A leucine sits exposed on a helix of the target, an Hpt domain-containing protein from Pseudomonadaceae, and the starting nanobody gathers its side chains around it.

Target sequence: MPDLPMDLDPVVQSTLRELMQDDYPLLLDTFIQDGKKRLATLASSLERQHWDTFRQAAHSFKGSCGNMGAEALQYACERAEQAGLHGDAEVASQCYLEMRELFQRVQLRLER

Starting nanobody: EVQLVESGGRLVRTGGSLRLSCAASGDINRRYVMGWFRQAPGKEREVVAEIILALNSPWHADFVKGRFTISRDNAKNTVYLQMNSLKPEDTAVYYCAAYNIADVDREDFHWGQGTQVTVSS

Modelled complex:
């Protein structure tokens, strides 16, 4: 058993498939496209050290990840949000790079 | 065009150390991330360590923390991966990668040709 949060909770995904039915593919595409935009915003705000923008993007992405069952990515978003709140550039950089990796893993699982 | 050349991969024994190098040329600037990925046979390519060039800010995957260290020469577009306490499961082709920090899609990454690291029991 992994000791870490899941990349993607299969129970949440199963529930979403049943609830959304014909709209499920649109939900996935929306999540993926919005995730890419949020990652781009995080990158830009990190470079410019615009911490309120960074925090807000991390907060918003955290909500989306929770809804999709992307637990590990959600946790990384929470840490990024806290780094933005405190203006901690080193931690924000680390969280951003981790979020990129975790988002890639989520994409791969959703594309199965 | 960005070009990346890895070197340093070889056969080492369990517990050994190895240092990989990646020299970058072309249109690389401060907005780039450089890093190391690895791919074992039959597995997906996975990130090992990355460094944001503008911030000199390193990051390491959990499975290598305490054993591997990414670094760079501040005067050059060269990054290194110091690999200590090597284990057989570290056996893989190691790839250098570079990408603009704003580029999210992996299709926009620049990749080296890879260097083989083999860790024997």
């Amino acid at each position: 058993m992994p000791d870490l949060p899941m990349d993607l909770d299969p129970v949440v995904q199963s529930t979403l498939r049943e609830l959304m039915q014909d709209d499920y593919p649109l939900l996935l595409d929306t999540f993926i496209q919005d995730g890419k935009k949020r990652l781009a915003t995080l990158a830009s705000s990190l470079e410019r050290q615009h911490w309120d923008t960074f925090r807000q993007a991390a907060h918003s992405f955290k909500g989306s990840c929770g809804n999709m069952g992307a637990e590990a990515l959600q946790y990384a978003c929470e840490r990024a949000e806290q780094a933005g709140l405190h203006g901690d550039a080193e931690v924000a950089s680390q969280c951003y790079l981790e979020m990129r990796e975790l988002f890639q893993r989520v994409q791969l699982r959703l594309e199965r | 065009e960005v070009q990346l050349v890895e070197s340093g991969g070889r056969l080492v024994r369990t517990g050994g150390s190895l240092r990989l190098s990646c020299a970058a040329s072309g249109d690389i600037n401060r907005r780039y991330v450089m890093g190391w990925f690895r791919q074992a046979p039959g597995k997906e390519r996975e990130v090992v360590a990355e460094i944001i060039l503008a911030l000199n800010s390193p990051w390491h995957a959990d499975f290598v923390k305490g054993r591997f260290t990414i670094s760079r020469d501040n005067a050059k577009n060269t990054v290194y991966l110091q690999m200590n306490s090597l284990k057989p499961e570290d056996t893989a082709v190691y790839y250098c990668a570079a990408y603009n920090i704003a580029d999210v899609d992996r299709e926009d990454f620049h990749w080296g040709q890879g260097t083989q690291v083999t860790v024997s029991s």

All structures and binding outcomes here are computed, and none has been measured. Numbering runs sequentially along each chain, without an antibody scheme, making that leucine Leu97. Changes are always to the nanobody, and the partners they touch belong to the target.

## Position 57

Ser57 in CDR2 only grazes Glu90, Ser93 and Leu97. Is valine in its place neutral? No, it is predicted to help, and becomes the running best. Valine rests against Glu90, Ser93 and Gln94, probably filling space that serine leaves open.

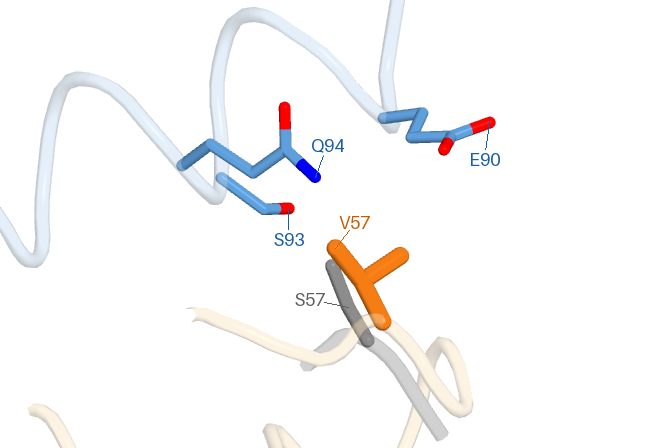
Valine (orange) in place of Ser57 (gray), with the target's Glu90, Ser93 and Gln94 (blue). In every panel, a dashed line is a polar contact in that particular model; the text goes by what most predictions agree on, which may be fewer bonds.

## Position 106

Arg106 in CDR3 forms a salt bridge with Glu101. Does lysine in its place improve binding? No, predicted binding worsens. Lysine hydrogen-bonds to Gln104 but loses the bridge, suggesting that charge needs arginine's reach here.

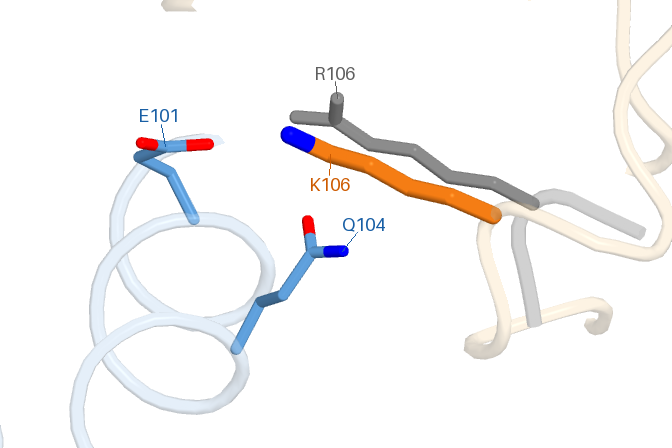
Lysine in place of Arg106, with target Glu101 and Gln104.

## Position 54

Ala54 in CDR2 has no steady partner. Does phenylalanine in its place help, hurt or do neither? It helps in the model, and is kept. The ring lies against Leu46 and Glu47, apparently covering surface that alanine cannot reach.

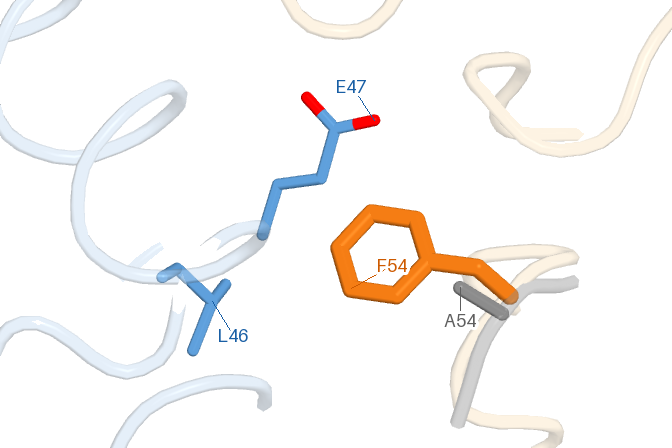
Phenylalanine in place of Ala54, with target Leu46 and Glu47.

## Positions 58 and 104

Pro58's backbone hydrogen-bonds to Gln94, while Val104 in CDR3 touches Lys36, Leu39 and Phe103. Is alanine in place of Pro58, with isoleucine in place of Val104, neutral? No, predicted binding improves, and both carry forward. The partners stay the same, so contacts neither explain the gain nor assign credit.

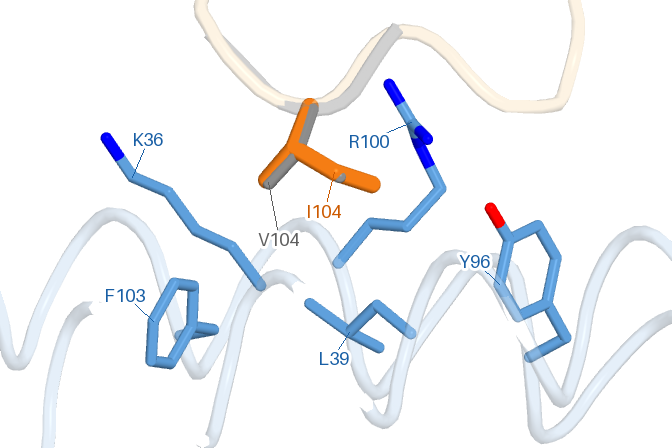
Isoleucine in place of Val104, with target Lys36, Leu39 and Phe103.

## Position 101

Ile101 in CDR3 touches Ala43 and Tyr96, and its backbone hydrogen-bonds to Tyr96 and Arg100. Does leucine in its place tighten the grip? No, computed binding weakens. The packing survives, but both this backbone and the nanobody's Tyr99 lose hydrogen bonds to Arg100. Different branching may shift the loop.

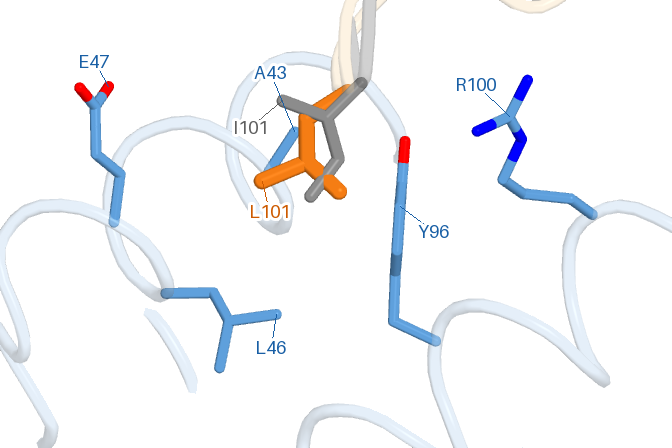
Leucine in place of Ile101, with target Ala43, Tyr96 and Arg100.

## Position 103

Asp103 in CDR3 hydrogen-bonds to Arg100 through its backbone. How does glutamine in its place rate? Neutral, by prediction, so aspartate stays. The bond persists, presumably because it needs no particular side chain.

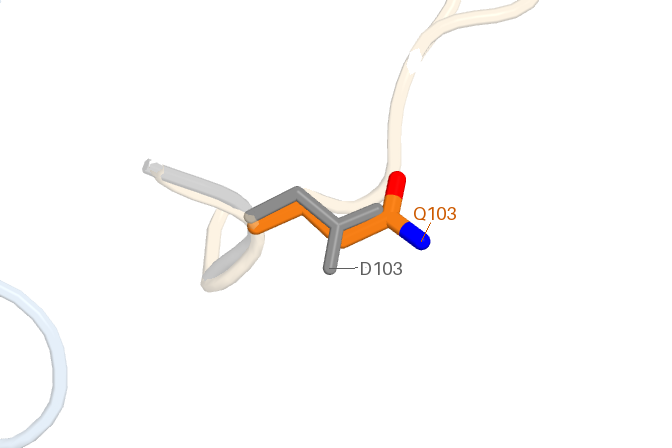
Glutamine in place of Asp103, with no target residue near enough to draw.

## Positions 33 and 103

Val33 in CDR1 leans on Leu97, and Asp103 has its backbone bond to Arg100. Is glutamate in place of Val33, with valine in place of Asp103, neutral? No, the prediction is far worse. Val103 keeps the bond, while Glu33 trades Leu97 for a salt bridge with Arg100. Putting charge beside the leucine is the likelier culprit, though it is not tested alone.

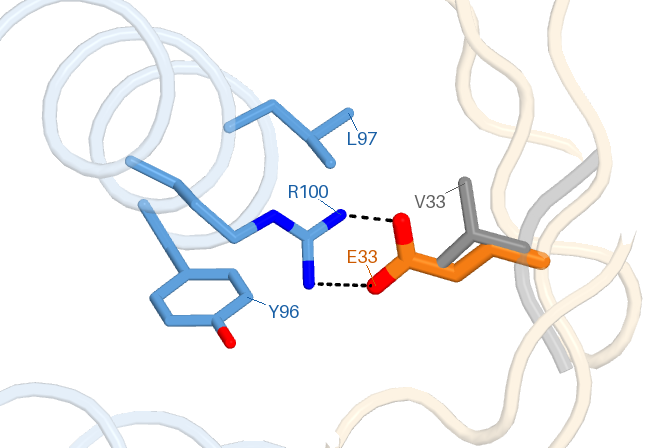
Glutamate in place of Val33, with target Tyr96, Leu97 and Arg100.

## Position 55

Leu55 in CDR2 touches Leu46. Does asparagine in its place make the nanobody stick better? Yes, in the model, and this variant becomes the running best. Asparagine hydrogen-bonds to Ser93, which seems to outweigh the lost hydrophobic contact.

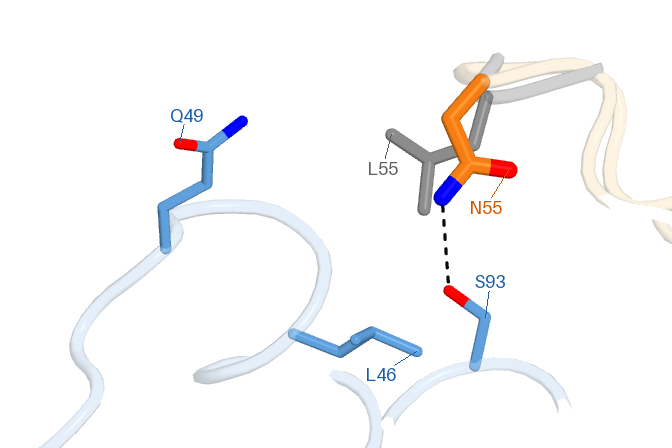
Asparagine in place of Leu55, with target Leu46, Gln49 and Ser93.

## Positions 57 and 101

Val57 covers Glu90, Ser93 and Gln94, and Ile101 engages Ala43, Tyr96 and Arg100. Does arginine in place of Val57, with leucine in place of Ile101, help, hurt or do neither? It hurts predicted binding. Arginine gains a salt bridge with Glu90 but leaves Gln94, and the nanobody's Ala58 and Leu101 lose backbone bonds to Gln94 and Arg100, respectively. Leucine is unfavorable alone, so arginine's share is unclear.

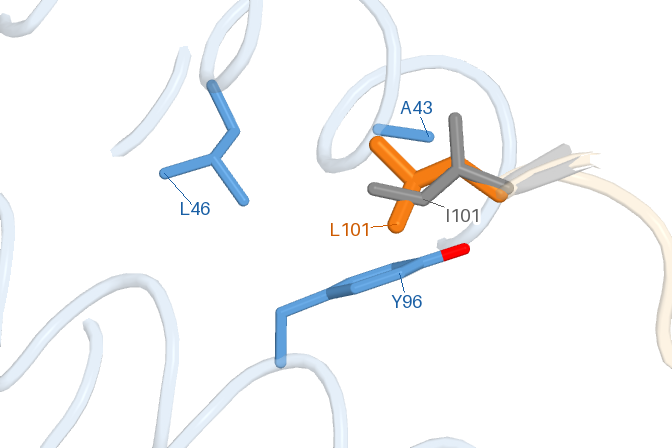
Leucine in place of Ile101, with target Ala43, Leu46 and Tyr96.

## Positions 50 and 54

In CDR2, Glu50 touches Leu97, and Phe54 touches Leu46 and Glu47. Is arginine in place of Glu50, with methionine in place of Phe54, neutral? No, computed binding is much weaker. Methionine keeps the ring's partners. Arginine hydrogen-bonds to Leu97's backbone but sits near the target's Arg100, so bulk or repulsion may be responsible, though methionine could contribute.

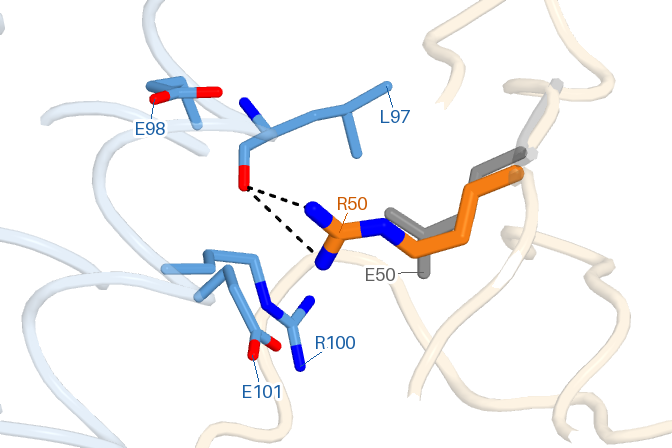
Arginine in place of Glu50, with target Leu97, Arg100 and Glu101.

## Position 59

Trp59 in CDR2 lies across Gln94, Leu97 and Glu98. Does lysine in its place strengthen binding? No, the prediction hardly moves, and tryptophan stays. Lysine touches the same residues, its long hydrocarbon stem perhaps standing in for the ring.

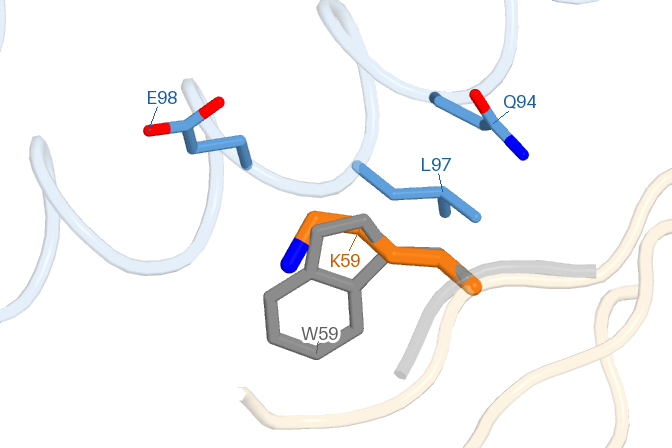
Lysine in place of Trp59, with target Gln94, Leu97 and Glu98.

## A smaller ring at 59

How does histidine in place of Trp59 rate on that same patch? It is predicted to be neutral, and is not kept. Histidine holds Leu97 and Glu98 but releases Gln94, a contact that looks dispensable from here.

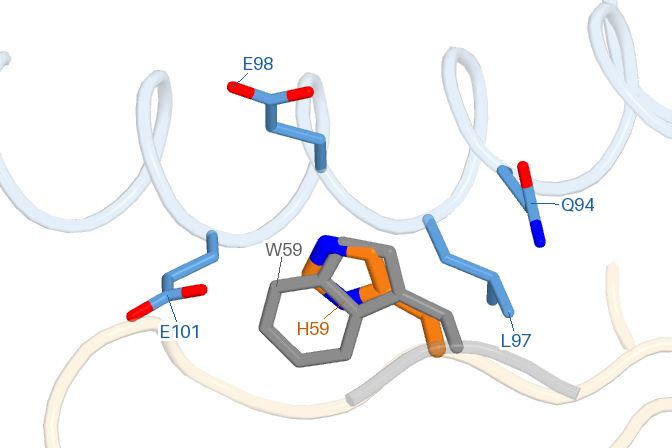
Histidine in place of Trp59, with target Gln94, Leu97 and Glu98.

## Positions 99 and 101

Tyr99 in CDR3 rests on Arg100, which also bonds to Ile101's backbone. Is valine in place of Tyr99, with leucine in place of Ile101, neutral? Yes, in the model, and the running best stands. Valine scarcely reaches Arg100, and leucine again loses that bond. However, Arg100 gains a salt bridge with the nanobody's Glu50 and packing from its Ile104, which may offset leucine's cost.

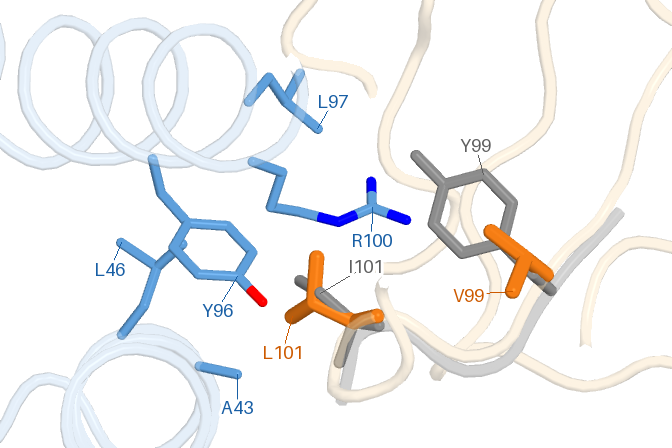
Valine in place of Tyr99 and leucine in place of Ile101, with target Ala43, Tyr96 and Arg100.

## Position 31

Arg31 in CDR1 forms a salt bridge with Glu47. Does glutamine in its place improve the hold? No, predicted binding stays about level, and arginine remains. Glutamine still lies against Glu47, and its hydrogen bond there appears an adequate substitute.

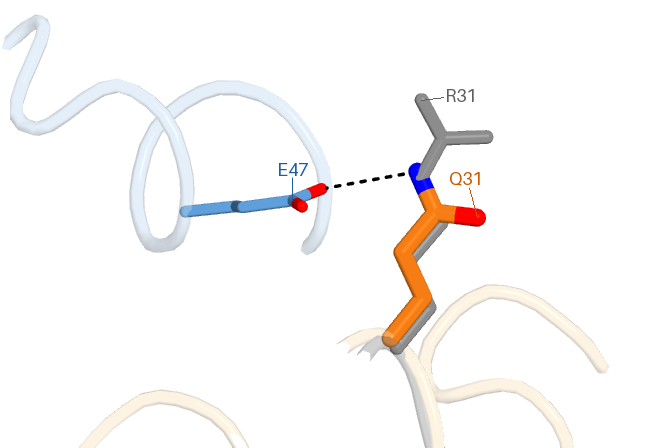
Glutamine in place of Arg31, with target Glu47.

## Position 50

Glu50 sits against Leu97. Does tryptophan in its place help, hurt or do neither? It hurts badly in the prediction. Tryptophan touches Leu97 and hydrogen-bonds to Glu101, but the nanobody's Trp59 loses Gln94, and a backbone bond to Arg100 moves from its Ile101 to Ile104. As with arginine, a larger residue may crowd the interface.

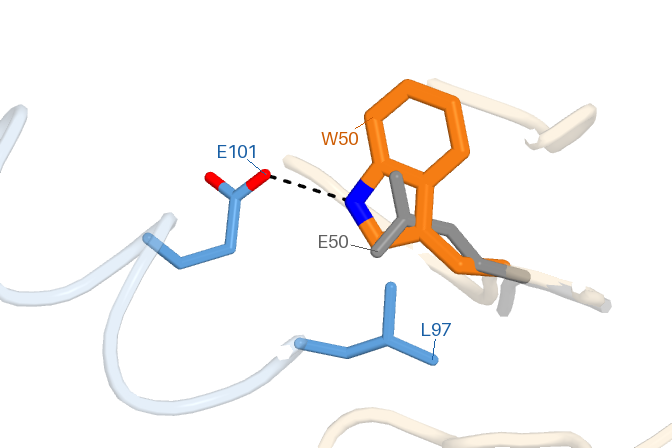
Tryptophan in place of Glu50, with target Leu97 and Glu101.

## Positions 54 and 58

Phe54 covers Leu46 and Glu47, and Ala58's backbone bonds to Gln94. Is histidine in place of Phe54, with serine in place of Ala58, neutral? No, modelled binding declines. Serine keeps the bond while histidine finds no steady partner, which points to the more polar ring without proving it responsible.

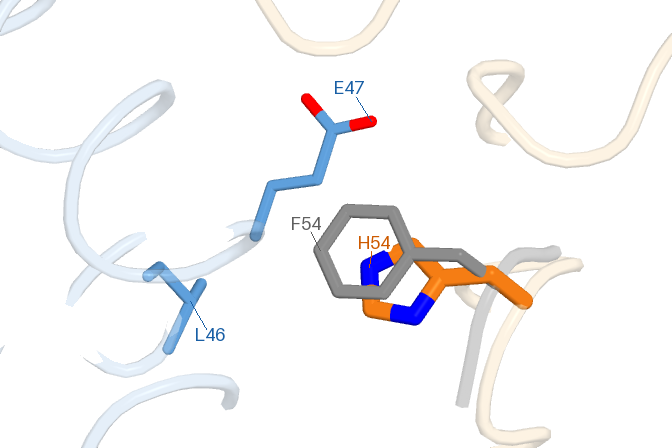
Histidine in place of Phe54, with target Leu46 and Glu47.

## Arginine at 59

Trp59 spans Gln94, Leu97 and Glu98. Does arginine in its place bind better? No, the prediction is about the same, so tryptophan remains. Arginine keeps Leu97 and Glu98 and swaps Gln94 for a salt bridge with Glu101, apparently an even trade.

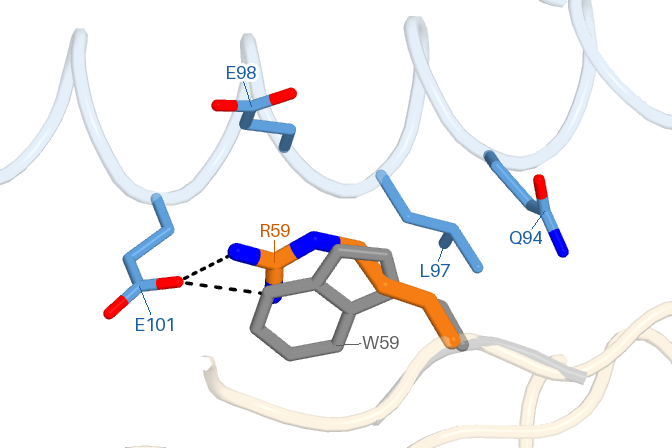
Arginine in place of Trp59, with target Leu97, Glu98 and Glu101.

## Threonine at 57

Val57 meets Glu90, Ser93 and Gln94. How does threonine in its place rate? Neutral in the model, so valine stays. Threonine keeps those partners, suggesting that their shared branched shape matters more than polarity.

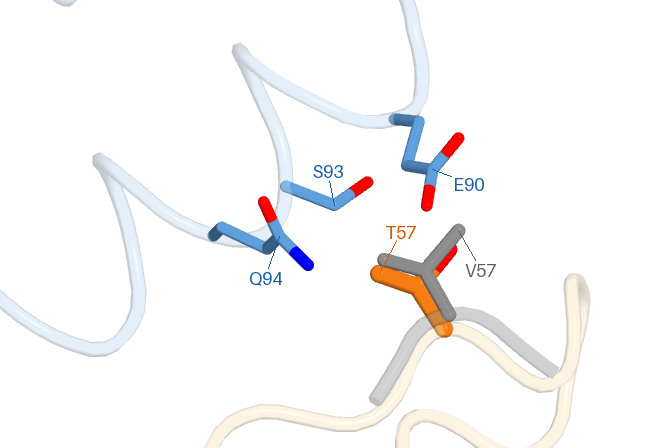
Threonine in place of Val57, with target Glu90, Ser93 and Gln94.

## What this target wants

The best design overall carries Phe54, Asn55, Val57, Ala58 and Ile104. It is predicted to bind far better than the start, with a confidently modelled interface.

Final nanobody: EVQLVESGGRLVRTGGSLRLSCAASGDINRRYVMGWFRQAPGKEREVVAEIILFNNVAWHADFVKGRFTISRDNAKNTVYLQMNSLKPEDTAVYYCAAYNIADIDREDFHWGQGTQVTVSS

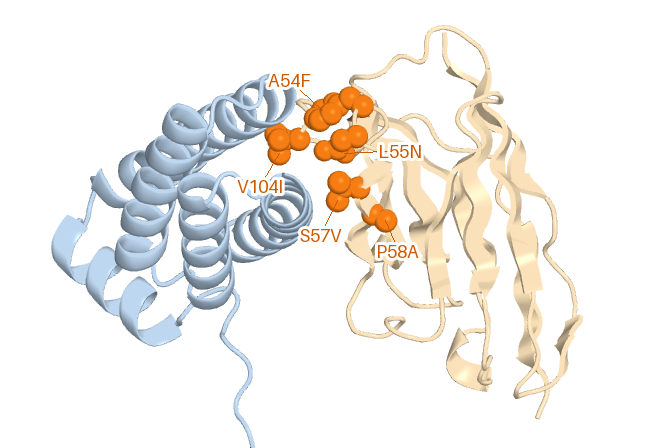
The final complex, with the target pale blue, the nanobody pale orange and changed side chains as orange spheres.

The predictions favor a CDR2 fitted closely to the helices: phenylalanine at 54 over the target's Leu46 and Glu47, asparagine at 55 bonding to Ser93, and a small branched residue at 57. In CDR3, they favor isoleucine at 101, backbone bonds to the target's Tyr96 and Arg100, and arginine at 106 reaching Glu101. The nanobody's Ala58 and Ile104 are supported only as a pair, while positions 31, 59 and 103 tolerate the single changes tried.

The largest predicted losses all involve changes beside the target's Leu97, even when new polar bonds form. There, the models favor keeping nanobody position 33 small and hydrophobic and avoiding bulky replacements for Glu50.